The target is an OsmC family peroxiredoxin from Bacteroidota, a member of a group of enzymes known for reducing peroxides. The site is the exposed face of a beta sheet, where valines lie among polar and charged side chains, together with an adjacent helix.

Target sequence: MKAKVTAKWQGDFKNGSGNFDAAHSAIGSSVFKHNKSEGENTATNPEELMAAAHAACYTMTLNYILTSKGIEAESLETSCTITATSFDITNSDLVLNAKISGLNEEEFLNYAEQAKAMCPVGKAYKLEVSLVATLN

The starting design, a 72-residue minibinder: DSRLVNTVSAIADNLYDILRRRGELSPDTIDRAERSFERMMDKQAKKYGASPDDIRRAQAIADRLFAALRAQ

In silico complex, binder last:
Amino acid sequence: MKAKVTAKWQGDFKNGSGNFDAAHSAIGSSVFKHNKSEGENTATNPEELMAAAHAACYTMTLNYILTSKGIEAESLETSCTITATSFDITNSDLVLNAKISGLNEEEFLNYAEQAKAMCPVGKAYKLEVSLVATLN
Amino acid sequence: DSRLVNTVSAIADNLYDILRRRGELSPDTIDRAERSFERMMDKQAKKYGASPDDIRRAQAIADRLFAALRAQ
Repeated sequence: MKAKVTAKWQGDFKNGSGNFDAAHSAIGSSVFKHNKSEGENTATNPEELMAAAHAACYTMTLNYILTSKGIEAESLETSCTITATSFDITNSDLVLNAKISGLNEEEFLNYAEQAKAMCPVGKAYKLEVSLVATLN
Repeated sequence: DSRLVNTVSAIADNLYDILRRRGELSPDTIDRAERSFERMMDKQAKKYGASPDDIRRAQAIADRLFAALRAQ
């Protein structure tokens, strides 16, 4: 499986911005920039894309594990925060809230930790990963 | 800044957001979330070599979070 995204940039680092060119992707022509404000919805940045990738990958990996055990979750919701310094991306901190009938907490927490360990995106990142998982 | 405090702060914000969005938050769910949060803090504090001051700051964040969740 391959995925391709082209990034194009206009202007200088501080005042410029970029956009993706990904004709066959939901990313489409989304804008990215250096000075994205927290909560801004007109542009993305590399840290946000990493957070989205990890949250999606974690959620899908957990669902794969549950499906392999014959378990269907009523809902799975994962948040991810990526933390960076000026020179390094250092943390990916995950929160999972799950609603799954008939699954005990011990089994749930084991599956949640397995998903953290198995997630391909998490394994590809060179950073620290943490997880809080709550069975609702 | 402390790596533990940053991790705990990020998780606390996200956990509050996720649990509050549901609107059907039982006392049992809050208790389970608190135990999971405490296990995460203990694990990460050891891994990061956190100081006693950082652990106290992280615990204060946890206390505020679960007080806010229970106040609903």

The binder lays its first helix across the sheet and its second along the sheet's edge. All structures and all changes in binding described here come from computation, with no measurement to confirm them. Each round makes a swap in the reference, the best design so far, and the swap is carried forward only if it improves on that design.

Round 1 puts arginine in place of Lys47, which forms a salt bridge from the binder's second helix to the target's Glu128. The design scores about level with the reference. Arginine keeps the bridge and rests against the glutamate, so either positive side chain seems to serve.

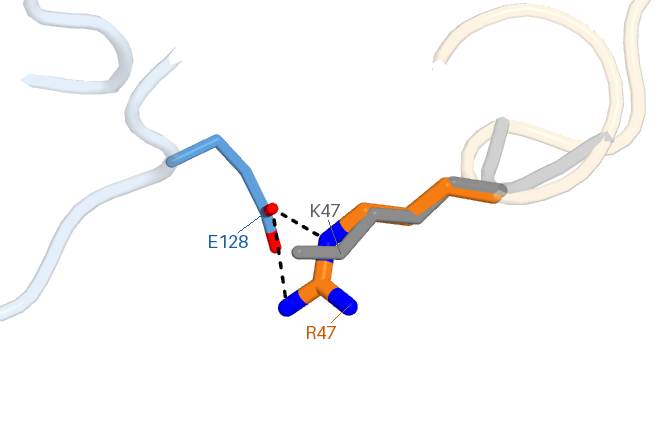
Arginine (orange) in place of Lys47 (gray), with the target's Glu128 (blue). In every panel, a dashed line is a polar contact in that particular model; the discussion ignores those that don't recur across predictions.

Round 2 tries asparagine in place of Ala33, a second-helix residue that sits against the target's Thr134. The modelled interaction gets weaker. Asparagine hydrogen-bonds to target Thr134 and Asn136, but contacts shift elsewhere, and the binder's Arg3 loses its hydrogen bonds to target Thr90 and Asn91. The larger side chain may nudge the binder out of position.

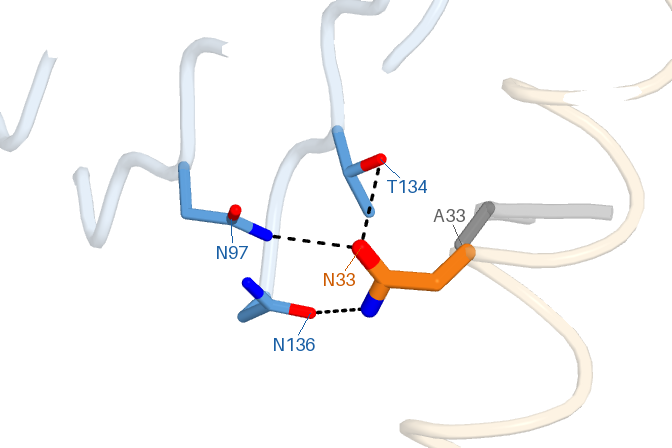
Asparagine in place of Ala33, with target Asn97, Thr134 and Asn136.

On the binder's first helix, Arg21 makes a salt bridge with the target's Glu77. With asparagine in place of Arg21 in round 3, predicted affinity is essentially unchanged. Asparagine finds no lasting partner on the target, which suggests the bridge contributes little.

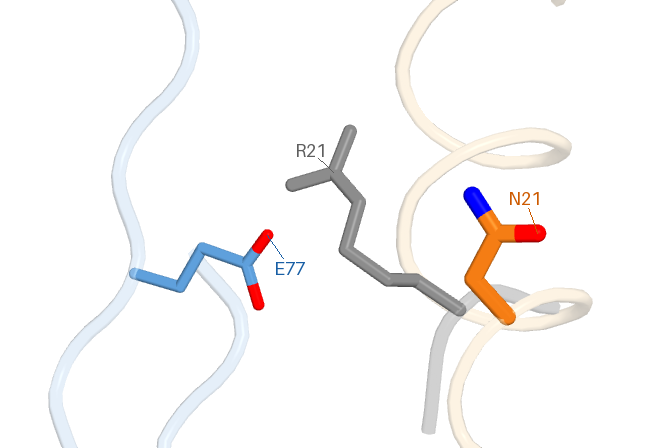
Asparagine in place of Arg21, with target Glu77.

Round 4 returns to the contact with target Thr134, using tyrosine in place of Ala33. This swap is expected to reduce affinity. Tyrosine hydrogen-bonds to target Asn97 and Asn136, yet the binder's distant Arg3 again loses its hydrogen bonds. Both replacements point to a tight spot where added bulk costs more than new bonds repay.

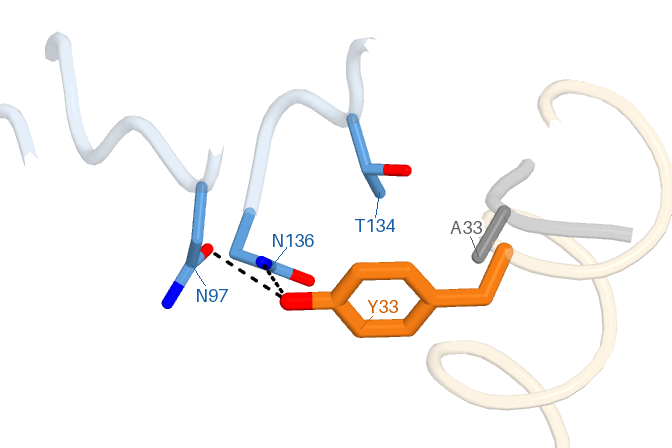
Tyrosine in place of Ala33, with target Asn97, Thr134 and Asn136.

The binder's Asn14, midway along the first helix, touches target Ser79 and Val95 and hydrogen-bonds to Thr81. Round 5 puts alanine in place of Asn14, and the modelled interaction holds steady. Only the Val95 contact remains, so asparagine's polar contacts apparently bring little net benefit.

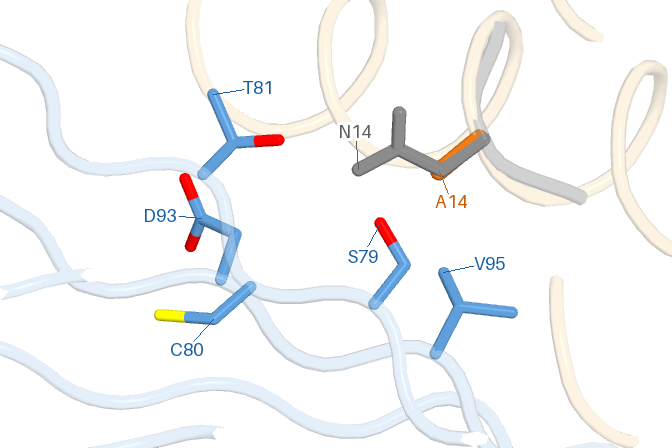
Alanine in place of Asn14, with target Ser79, Thr81 and Val95.

Round 6 tests asparagine in place of Leu15, a first-helix residue nestled against target Val95 and Val132. The design scores far below the reference. Its position on the target cannot be modelled reliably, so there are no new contacts to interpret. A plausible cause is the cost of burying a polar amide against valine side chains, which offer no hydrogen bonds.

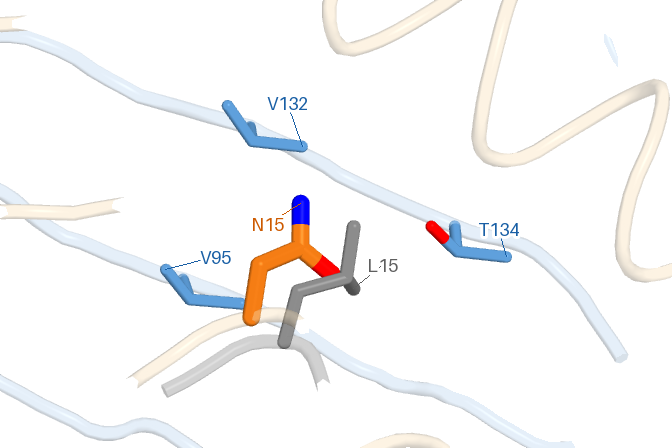
Asparagine in place of Leu15, with target Val95, Val132 and Thr134.

Round 7 moves to a binder loop, with aspartate in place of Glu24, which only grazes target Asn136. Affinity is expected to stay much the same. The shorter acid makes no persistent contact, and the binder's Thr29 loses its hydrogen bond to target Asn136, apparently at little cost.

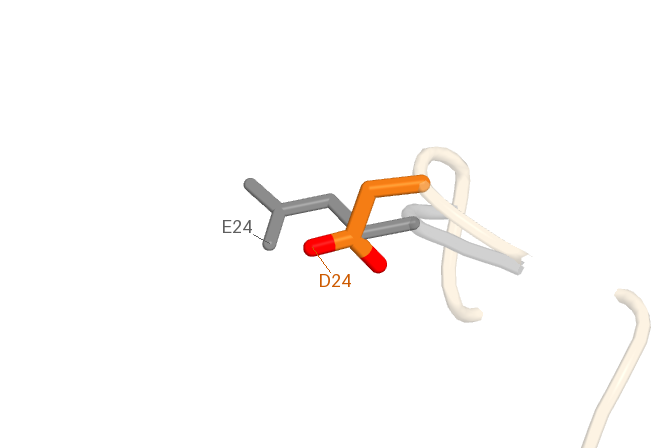
Aspartate in place of Glu24, with no target residue near enough to draw.

In round 8 the swap is arginine in place of Ile18, which reaches from the first helix to target Glu77, Val95 and Asn97. The modelled interaction weakens. Arginine forms a salt bridge with Glu77 and touches target Ser79, while the binder's Arg3, Thr7 and Ala10 lose contacts. The charge pair probably cannot make up for isoleucine's compact fit.

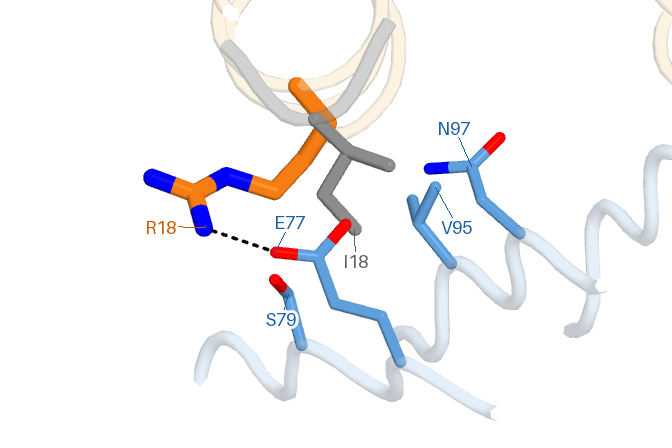
Arginine in place of Ile18, with target Glu77, Ser79, Val95 and Asn97.

Round 9 puts glutamine in place of Asn14, the residue touching target Ser79, Thr81 and Val95. This is expected to enhance affinity, and the design becomes the reference. Glutamine hydrogen-bonds to Ser79 and Thr81 and to the target backbone at Cys80, Thr81 and Asp93, while still resting on Val95. The binder's Phe37 also meets target Val132. The extra methylene likely carries the amide to partners that asparagine cannot reach.

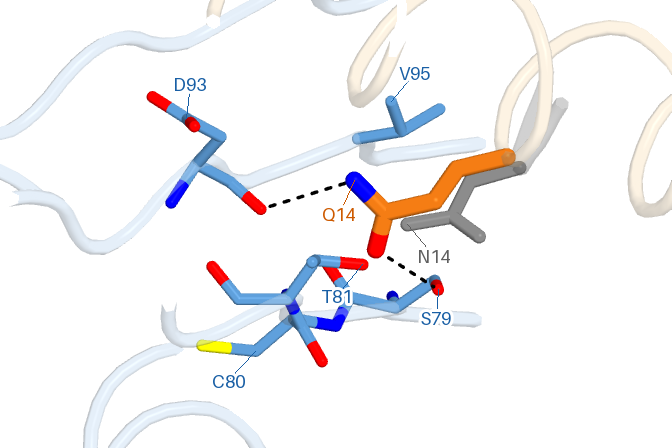
Glutamine in place of Asn14, with target Ser79, Cys80, Thr81, Asp93 and Val95.

Near the end of the first helix, the binder's Arg22 forms a salt bridge with target Glu77. Round 10, with asparagine in place of Arg22, scores above the reference, and the swap is kept. Asparagine only brushes target Glu77, Asn97, Lys99 and Asn136, so the contacts do not explain the gain. Removing a positive charge near Lys99 is one possibility.

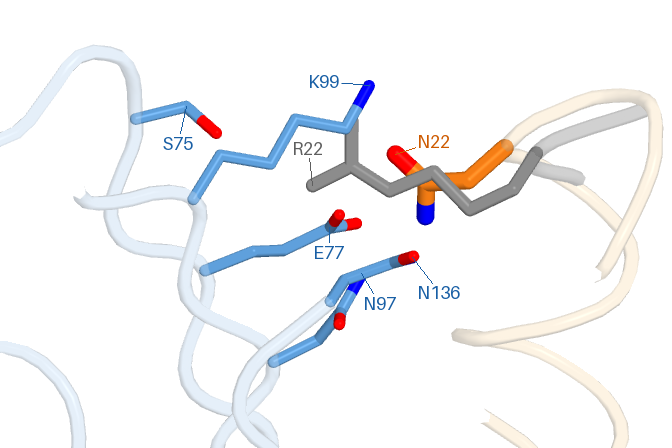
Asparagine in place of Arg22, with target Glu77, Asn97, Lys99 and Asn136.

Round 11 tries threonine in place of Leu19, a first-helix residue in light contact with target Asn97, Thr134 and Asn136. The modelled interaction gets much weaker. Threonine has no stable contact with the target, and the binder's Leu15 comes away from target Val132. Leucine may support the surrounding packing, a job for which threonine, shorter and less at home in helices, is poorly suited.

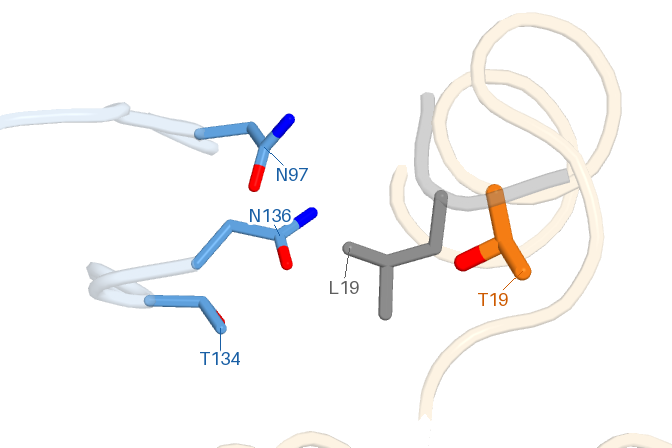
Threonine in place of Leu19, with target Asn97, Thr134 and Asn136.

Round 12 sets methionine in place of Leu15, over target Val95 and Val132. It scores on a par with the reference, so leucine stays. Methionine covers the same valines while other contacts come and go. Read alongside the asparagine result, this suggests that nonpolar character matters more here than exact shape.

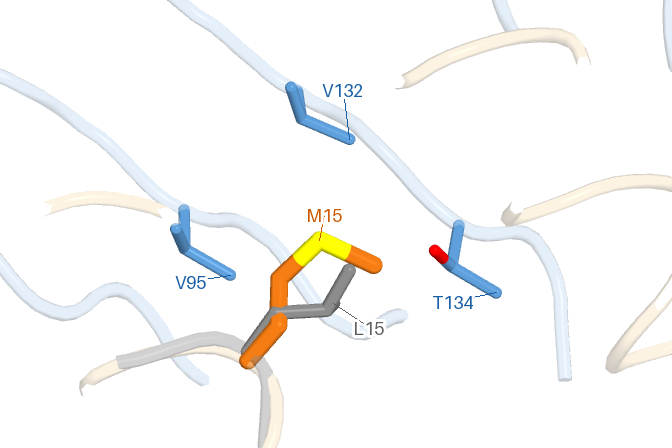
Methionine in place of Leu15, with target Val95, Val132 and Thr134.

One helical turn earlier, the binder's Ile11 lies against target Asp93, Val95 and Val132. Round 13 puts asparagine in place of Ile11. The modelled interaction gets stronger, making this the new reference. Asparagine retains the valine contacts and adds a hydrogen bond to target Ser130, and the binder's Met40 now touches target Leu131, although its Leu15 loses target Val132. An amide probably suits this position because a polar partner is within reach.

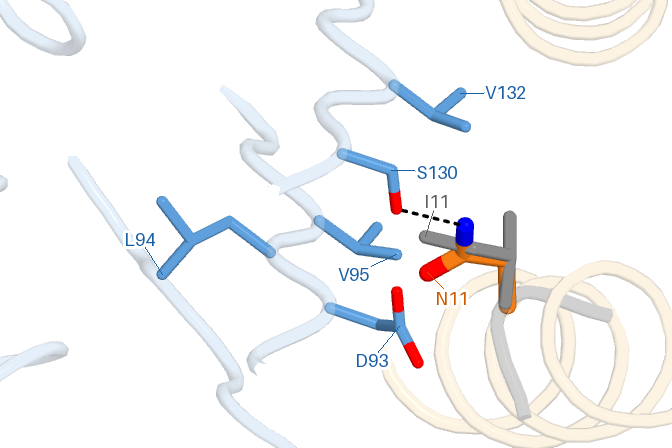
Asparagine in place of Ile11, with target Asp93, Val95, Ser130 and Val132.

Round 14 uses threonine in place of Arg3, which hydrogen-bonds to target Asn91 and leans on Glu128 from the start of the first helix. No real change in affinity is expected. Threonine scarcely reaches Asn91, so arginine's contacts look dispensable. Their loss in earlier rounds may have been a sign of a shifted binder more than a cause of those outcomes.

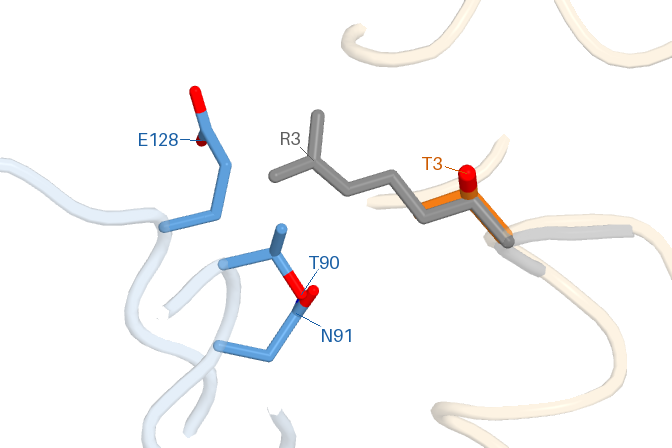
Threonine in place of Arg3, with target Thr90, Asn91 and Glu128.

On the second helix, the binder's Gln44 rests against target Ser130. Leucine in place of Gln44, in round 15, scores below the reference. Leucine makes only glancing contact with the serine, and the binder's Gln14 loses its hydrogen bond to the backbone of target Cys80. A branched, nonpolar side chain may fit this polar spot poorly enough to disturb the first helix.

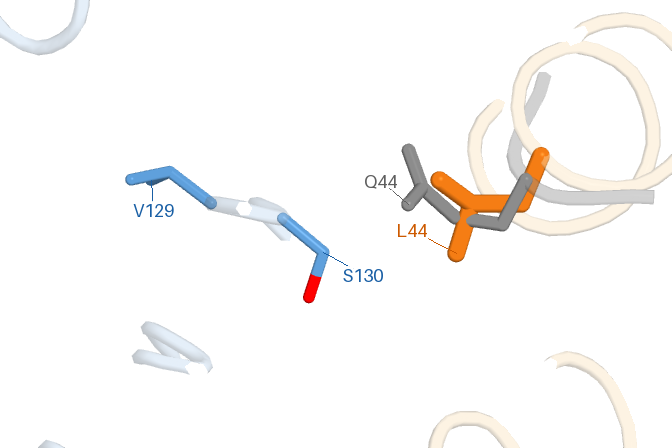
Leucine in place of Gln44, with target Val129 and Ser130.

Round 16 puts arginine in place of Asn11, which touches target Val95 and Val132 and hydrogen-bonds to Ser130. The swap is expected to reduce affinity sharply. Arginine keeps the Ser130 bond and gains a salt bridge with target Asp93, but it leaves the valines, and the binder's Thr7 and Ala10 lose contacts. It is probably too long for a space that accepts isoleucine or asparagine.

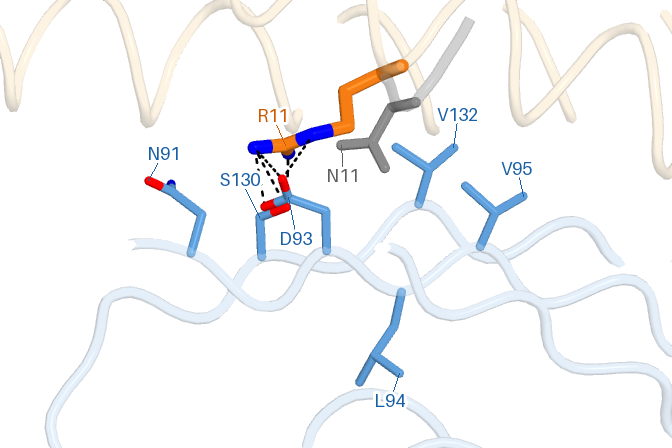
Arginine in place of Asn11, with target Asp93, Val95, Ser130 and Val132.

Round 17 tests glutamine in place of Arg39, a second-helix residue that just skims target Leu109. The modelled interaction is about as strong as before. Glutamine's contact with Leu109 is similarly faint, as befits a position on the rim of the interface.

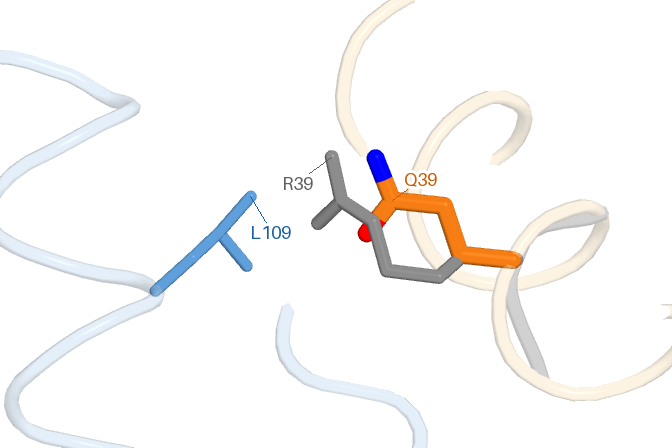
Glutamine in place of Arg39, with target Leu109.

In round 18 the swap is phenylalanine in place of Gln14, whose hydrogen bonds link target Ser79, Cys80, Thr81 and Asp93. The design scores far below the reference. The ring lies against target Ser79 and Val95 but can form none of those bonds. Losing the network, perhaps compounded by the ring's bulk, is the likely reason.

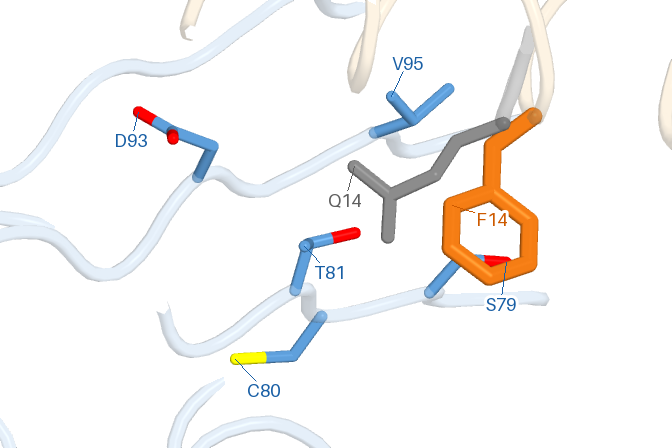
Phenylalanine in place of Gln14, with target Ser79, Cys80, Thr81, Asp93 and Val95.

Round 19 tries glutamine in place of Asn22, which in the current reference hydrogen-bonds to target Glu77. Predicted affinity hardly moves, and asparagine stays. Glutamine bonds to target Lys99 instead, suggesting that a neutral amide does about equally well with either partner.

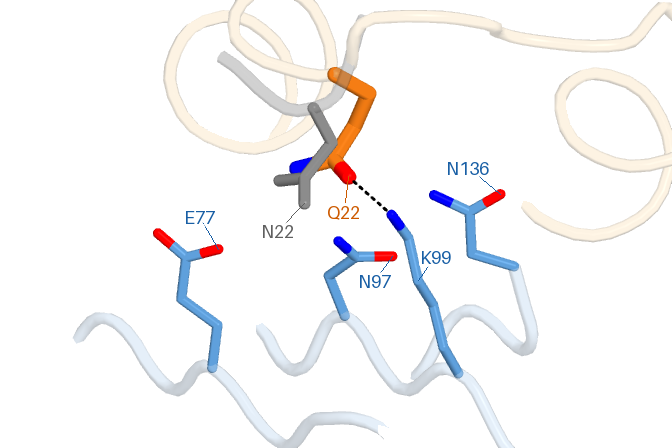
Glutamine in place of Asn22, with target Glu77, Asn97, Lys99 and Asn136.

The best design overall is the one from round 13, with asparagine in place of Ile11, glutamine in place of Asn14 and asparagine in place of Arg22. It scores far above the starting design, and its interface is predicted with confidence.

Final sequence: DSRLVNTVSANADQLYDILRRNGELSPDTIDRAERSFERMMDKQAKKYGASPDDIRRAQAIADRLFAALRAQ

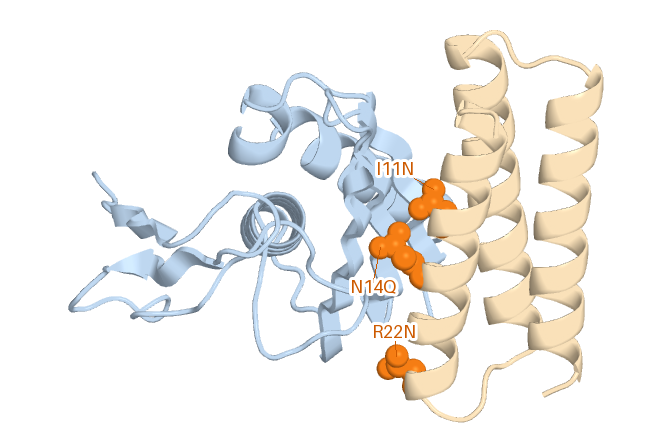
The whole final complex, with the target in pale blue, the binder in pale orange and the side chains that differ from the start as orange spheres.

Against this target, the predictions favor a first helix that combines well-placed amides with nonpolar packing. Glutamine at binder position 14 reaches the side chains and backbone around target Thr81, while asparagine at position 11 bonds to target Ser130 without leaving the valines. Beside them, the models prefer leucine or methionine at binder position 15, over target Val95, with isoleucine at binder position 18 and leucine at 19. A neutral amide is favored over arginine at 22. On the second helix, they favor a small alanine at 33 and a polar glutamine at 44. Binder positions 3, 21, 24, 39 and 47 tolerate the swaps tried.

The predictions argue against extra bulk at binder position 33, phenylalanine at 14, small polar residues at 15 or 19, leucine at 44, and arginine at 11 or 18. A new salt bridge or hydrogen bond is not enough by itself: the models favor one that forms while the rest of the binder stays seated on the sheet.